Student: The target is a bacterial MEKHLA domain-containing protein, with this sequence: MSAVKDRTRHVRILQASYARWTGKSLLPDDLPIDQAAAWLDDAPYGLVSHGAESDPIFNYANRCALQLFGMSWEAFTQLPSRLSAGPVDREERARLLERVTRDGYIDDYTGIRVAADGRQFLIRNATVWNLLDEAGQYYGQAAMIPEWSDLL

The starting design is a 91-residue minibinder: EKKLTFKEVRDLFADAVKNGASDEELEELVNYFRENMPVIFNMIMKQYPDLKDFDSFTPKEQALVLSGILTGEPITQGNYKKGIDLAKRRR

A model of the two together, with the target as the first chain:
Amino acid sequence: MSAVKDRTRHVRILQASYARWTGKSLLPDDLPIDQAAAWLDDAPYGLVSHGAESDPIFNYANRCALQLFGMSWEAFTQLPSRLSAGPVDREERARLLERVTRDGYIDDYTGIRVAADGRQFLIRNATVWNLLDEAGQYYGQAAMIPEWSDLL
Amino acid sequence: EKKLTFKEVRDLFADAVKNGASDEELEELVNYFRENMPVIFNMIMKQYPDLKDFDSFTPKEQALVLSGILTGEPITQGNYKKGIDLAKRRR
Repeated sequence: MSAVKDRTRHVRILQASYARWTGKSLLPDDLPIDQAAAWLDDAPYGLVSHGAESDPIFNYANRCALQLFGMSWEAFTQLPSRLSAGPVDREERARLLERVTRDGYIDDYTGIRVAADGRQFLIRNATVWNLLDEAGQYYGQAAMIPEWSDLL
Repeated sequence: EKKLTFKEVRDLFADAVKNGASDEELEELVNYFRENMPVIFNMIMKQYPDLKDFDSFTPKEQALVLSGILTGEPITQGNYKKGIDLAKRRR
């Protein structure tokens, strides 16, 4: 099953992995864990993730990301992550994600994404990082999208 | 009644094309994808300019292009290219 069911656990993994790789905090300081999922859902940046399977399907998106892609949660969590990139960018995306697999994260990802209605938009300075579960095993990848612009 | 996952639909397209499924079987598979994953279907139709006339493609052409896209094959070779080439020759 691709869609996340335990959001509190998922957010904990997102935050712990983000801090491990970047040394930064994904969430505000002093935020109680039982409020973290709601905060992330309303965060001013886009956030998406997928699991550890091959050809991964998205398993989480916050509200900002759903609005960027113009999709419901139900549609987004059936979408393979590679199809969210424009056909021209898919090879470059694959090379950049190999860097994430090797180095744990990148924080300078720029690329073209495609919304449900075919609209293209540019994401800039995205952080992509490996997720590690509580046992330190690979759990998937996530991206945080702080800025974007339409490509008309 | 049973809703297939994206990966199950992808694998059905790959198998149907590989095994030379009938036009009727291919049409049913394309219709299933359109009806049950309409957001992904429409997203694909808008991303690929050569699919503007997708509805005029034969079931074999439709299944070939979708198989290539759903399995992640490069659009410059493989089943996507085969389907586009067939559709262009008919015109």

Where do they meet?

Tutor: The binder's helix 3 lies across a largely nonpolar patch of target residues, including Met71, Ala75, Leu79 and Val114. Helix 1 sits by the target's Ile57 and Pro80, and the backbone of helix 5 hydrogen-bonds to its Arg82. All structures and binding effects here are computed, not measured. We compare each variant with the template, the best design so far.

Student: Characterise the binding outcome of T71E.

Tutor: Predicted binding is essentially unchanged, so the template stays. The binder's Thr71, in helix 5, only grazes the target's Arg82. Glutamate could pair with that positive charge, but it too merely brushes past. Elsewhere, binder Phe6 loses contact with target Leu83.

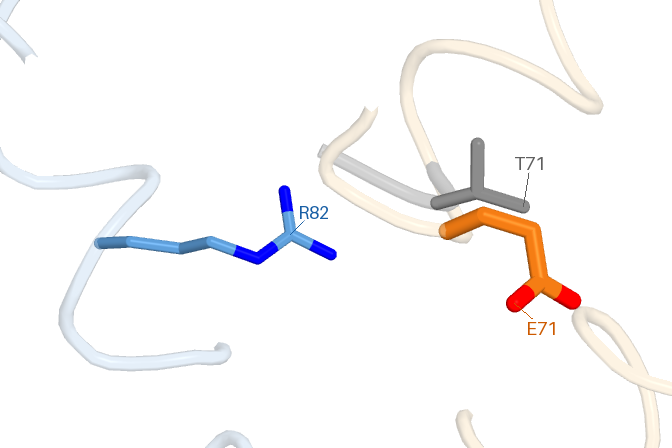
T71E near the target's Arg82, with the old side chain gray, the new one orange and target residues blue. The close-ups each come from a single predicted structure, whose polar contacts are dashed; the description keeps to bonds found in a majority of the models.

Student: After F6L+L70A, does the binder hold the target more or less tightly?

Tutor: Far less tightly, the prediction suggests, with no reliable bound arrangement. In the template, helix 1's Phe6 rests against the target's Ile57, Pro80 and Leu83, while helix 5's Leu70 makes a backbone hydrogen bond to target Arg82. Both swaps remove nonpolar bulk, which may loosen the interface or the fold, but their effects cannot be separated.

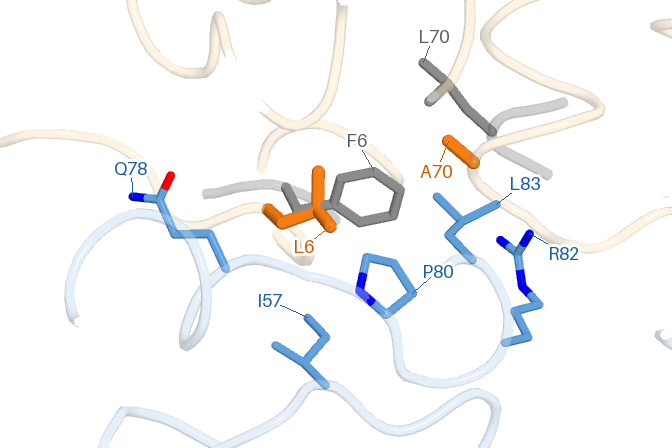
F6L+L70A, with the target's Ile57, Gln78, Pro80, Arg82 and Leu83.

Student: What is your verdict on K7L+K46F: a help, a hindrance or neither?

Tutor: Neither, in the model, so we keep the template. In helix 1, Leu7 retains lysine's contact with target Ile57 but cannot make its hydrogen bond to the backbone of target Ser54. In helix 3, Phe46 meets the target's Asp117 and Gly118, as lysine does. Both swaps could be neutral, or they could cancel out.

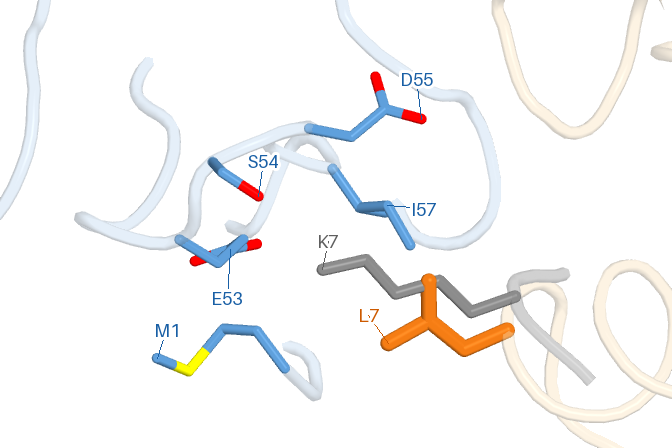
K7L, with the target's Glu53, Ser54, Asp55 and Ile57.

Student: Does M37L+I40K show enhanced affinity over the template?

Tutor: No, predicted affinity is greatly diminished, and the binder finds no convincing placement. Its loop residue Met37 only skims target Gln78, whereas Ile40 in helix 3 nestles against the target's Gln78 and Leu79. Putting a charge against that leucine is the likelier problem, though Leu37 may contribute.

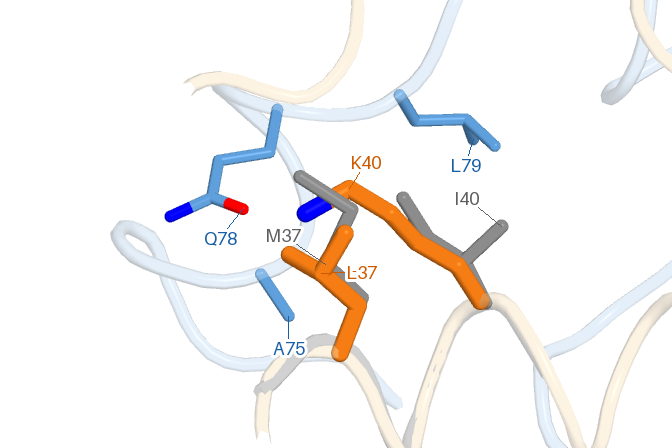
M37L+I40K laid onto the template's pose, with the target's Ala75, Gln78 and Leu79.

Student: Does F6Y+V39P make this a better or a worse binder?

Tutor: A better predicted binder, and it becomes the template. Tyr6 keeps the ring against the target's Ile57 and Pro80, and adds hydrogen bonds to target Arg82 and the backbone of Gln78. Tyrosine's hydroxyl plausibly suits this mix of nonpolar and polar neighbours. In helix 3, Pro39 keeps valine's contact with target Ala75 but not Met71, and proline may steady the start of that helix. Binder Ile44 also gains contact with target Leu83. Neither swap can take sole credit.

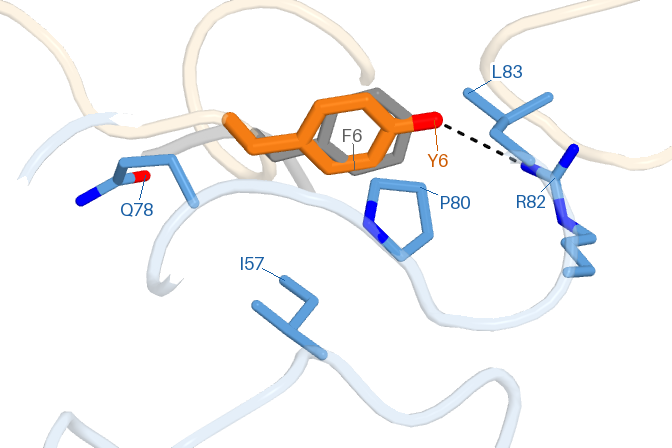
F6Y, with the target's Ile57, Gln78, Pro80, Arg82 and Leu83.

Student: Tell me whether M43F gains or loses affinity.

Tutor: It loses a great deal of predicted affinity. The binder's Met43, in helix 3, fits among the target's Met71, Leu79, Ala115 and Ala116. Phenylalanine trades Ala115 for the target's Phe69 and Ser84, but binder Tyr6 loses its bond to target Gln78, and binder Ile40 leaves target Leu79. The rigid ring probably fits only by displacing its neighbours.

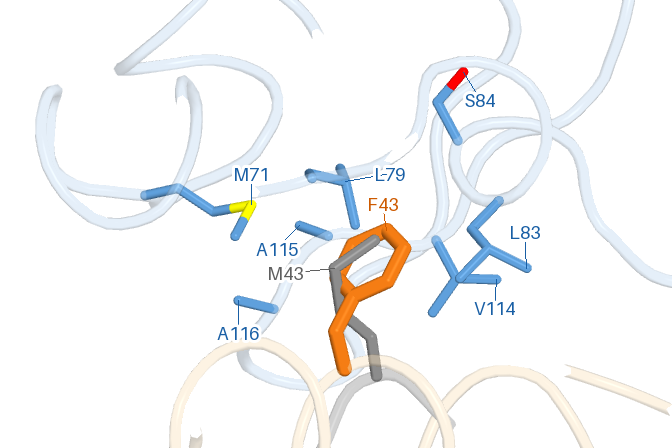
M43F, with the target's Met71, Leu79, Leu83, Ser84 and Val114 to Ala116.

Student: How would you characterise M43G+L70N?

Tutor: Predicted binding is severely impaired, with no dependable pose. Glycine removes the side chain filling the hollow by the target's Met71 and Leu79, and tends to destabilise helices. Asparagine could still offer a backbone bond to target Arg82, but it replaces a nonpolar side chain with a polar one. Either swap could be responsible.

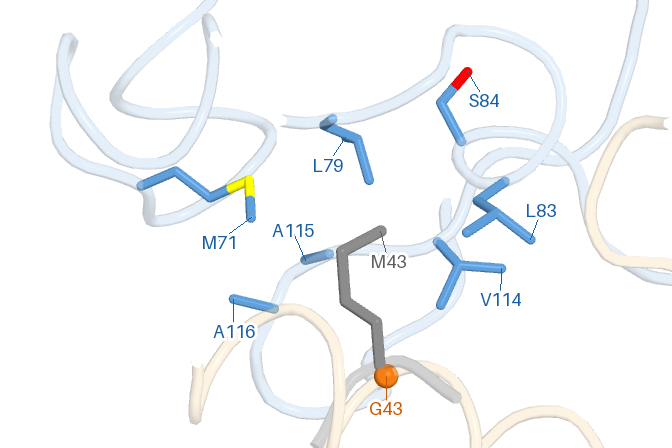
M43G laid onto the template's pose, with the target's Met71, Leu79 and Val114 to Ala116.

Student: After Y6D+K46R, is binding tighter or looser?

Tutor: Much looser, by prediction, and the model cannot place the binder with confidence. Aspartate removes the ring lying on the target's Ile57 and Pro80 and puts a charge there. Arginine preserves the charge of binder Lys46, which touches target Gly118. I suspect Asp6 more, but the pair leaves that open.

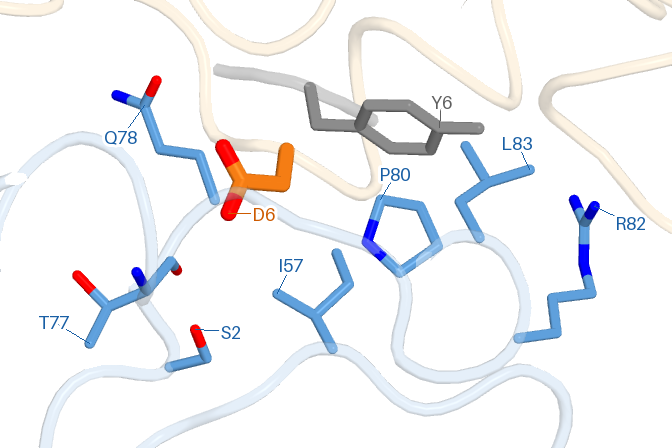
Y6D, with the target's Ile57, Gln78, Pro80, Arg82 and Leu83.

Student: Is A14V+L70M a help, a hindrance or neither?

Tutor: A predicted help, and both swaps enter the template. Position 14 in helix 1 has no lasting target contact as alanine or valine, and Met70 makes the same backbone bond to target Arg82 as leucine. Binder Tyr6 even loses its bond to that arginine. The contacts do not explain the gain, though better packing within the binder is possible.

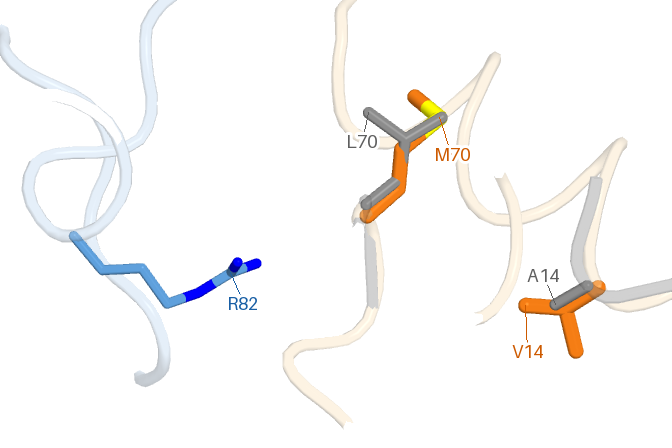
A14V+L70M, with the target's Arg82.

Student: Does K46Y enhance affinity over this template?

Tutor: Yes, predicted affinity is enhanced, and we carry it forward. Lys46 touches only the target's Gly118, while tyrosine spreads across Val114, Asp117 and Gly118. A broad ring seems suited to this surface, where glycine leaves the backbone exposed. The gain comes despite binder Asn42 losing a hydrogen bond to the backbone of target Ala116. The earlier Phe46 brings no net gain, but it comes with K7L on another template, so we cannot tell whether the hydroxyl matters.

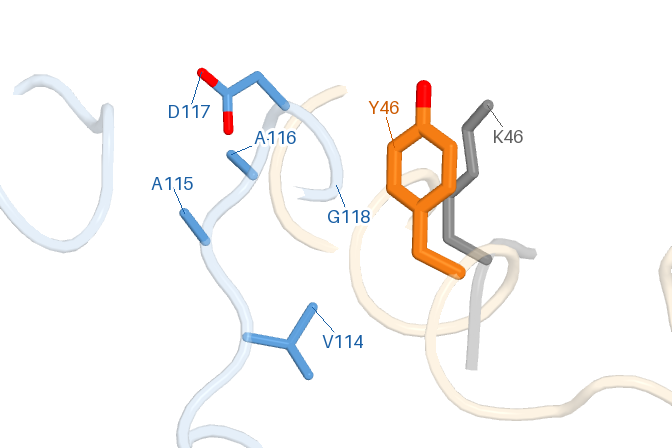
K46Y, with the target's Val114, Ala115, Ala116, Asp117 and Gly118.

Student: Does Y6Q give a better or a worse binder?

Tutor: A worse one, in the model, so Tyr6 stays. Glutamine keeps the hydrogen bond to the backbone of target Gln78 and still touches Pro80, but loses tyrosine's packing against Gln78 and Leu83. Binder Ile44 also parts from that target leucine. The bond alone is apparently no substitute for the ring's surface.

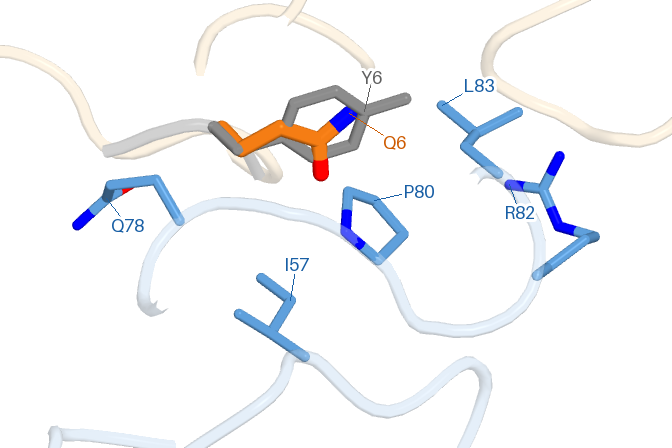
Y6Q, with the target's Ile57, Gln78, Pro80, Arg82 and Leu83.

Student: Tell me whether G20D+Y46K gains or loses affinity.

Tutor: It loses predicted affinity and is set aside. The binder's loop position 20 has no persistent target contact with either residue. Restoring Lys46 gives up the target's Val114 and Asp117, leaving Gly118. That mirrors the gain from K46Y, although replacing a flexible loop glycine could also cost something.

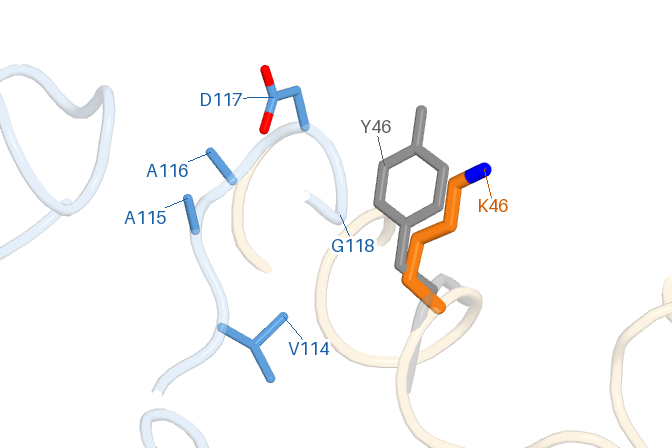
Y46K, with the target's Val114, Ala115, Ala116, Asp117 and Gly118.

Student: Characterise the outcome of M43L.

Tutor: Predicted binding is about the same, and the template keeps methionine. Leucine still meets the target's Met71 and Leu79, exchanging Ala116 for Val114 and Ala115. Taken with Phe43, this suggests the hollow accepts a medium-sized aliphatic side chain more readily than a ring.

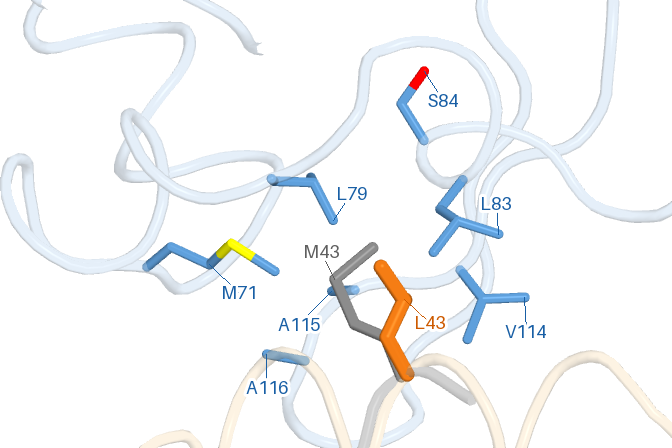
M43L, with the target's Met71, Leu79, Leu83, Ser84 and Val114 to Ala116.

Student: After P39F+Y48D, does the binder hold on more or less firmly?

Tutor: Much less firmly, the model suggests. Pro39 now touches the target's Met71 and Ala75, and phenylalanine keeps both and adds Ala116. Tyr48, in the loop after helix 3, lies against target Pro87 and hydrogen-bonds to Arg90. Aspartate makes no steady contact, despite a charge that might attract the arginine. Losing tyrosine's reach and surface is a plausible cause, but Phe39 may also disturb the fit.

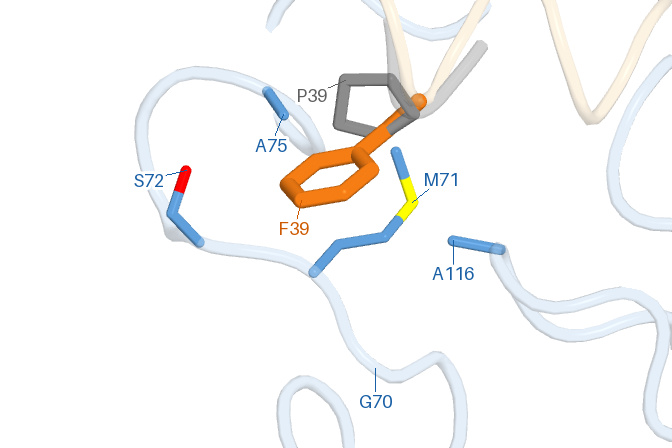
P39F, with the target's Gly70, Met71, Ser72, Ala75 and Ala116.

Student: What is your verdict on Q47N?

Tutor: Neither a help nor a hindrance to predicted binding, so the template stands. Gln47, in helix 3, hydrogen-bonds to the backbone of target Leu83 and touches Gly86 and Val114. The shorter asparagine keeps those last contacts, adds target Ala85 and bonds to the backbone of Gly86 instead. Either amide seems able to find a partner.

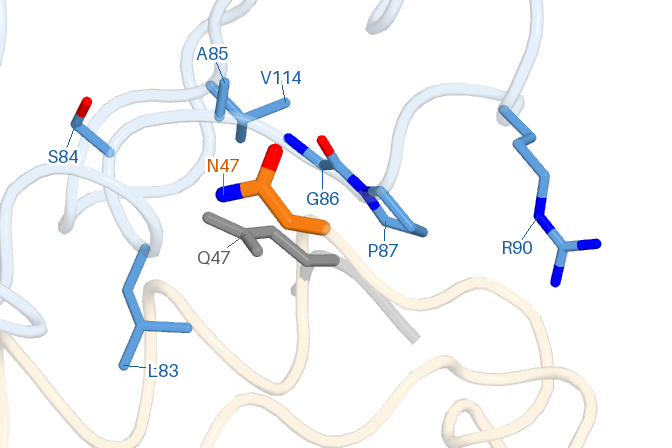
Q47N, with the target's Leu83 to Pro87, Arg90 and Val114.

Student: Which design is best overall?

Tutor: The one carrying F6Y+A14V+V39P+K46Y+L70M. It has a confidently modelled interface and is predicted to bind far better than the start.

Its sequence is: EKKLTYKEVRDLFVDAVKNGASDEELEELVNYFRENMPPIFNMIMYQYPDLKDFDSFTPKEQALVLSGIMTGEPITQGNYKKGIDLAKRRR

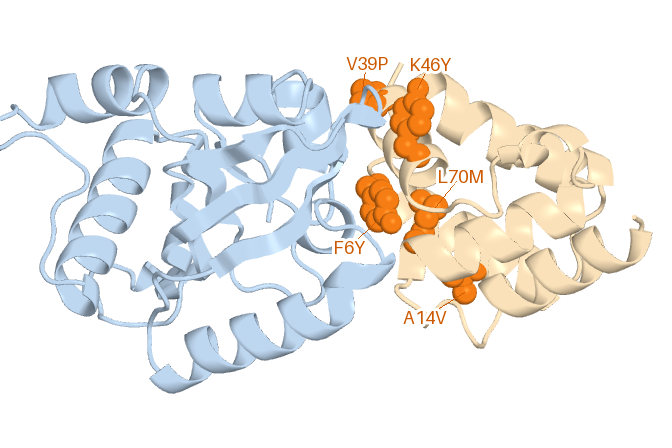
The final complex, with the target pale blue, the binder pale orange and side chains that differ from the start as orange spheres.

Student: What does this target want from a binder?

Tutor: The predictions favor a nonpolar centre with tyrosines around it. At the centre, binder position 43 suits methionine or leucine against the target's Met71 and Leu79, supported by Ile40 on target Leu79 and Ile44 on target Leu83. Around it, the binder's Tyr6 covers the target's Pro80 and Leu83 while bonding to Gln78, Tyr46 covers Val114, Asp117 and Gly118, and Tyr48 engages Pro87 and Arg90.

Binder position 47 accepts either amide for bonding to the target's backbone, and positions 69 and 70 hold target Arg82 through their own backbone. Val14, Pro39 and Met70 are worth keeping, though their individual contributions are unresolved.

The predictions argue against phenylalanine at binder position 43, glutamine at 6 and lysine at 46. On the weaker evidence of paired swaps, they also discourage a charge at 40, glycine at 43, leucine or aspartate at 6, aspartate at 48, and a small or polar residue at 70.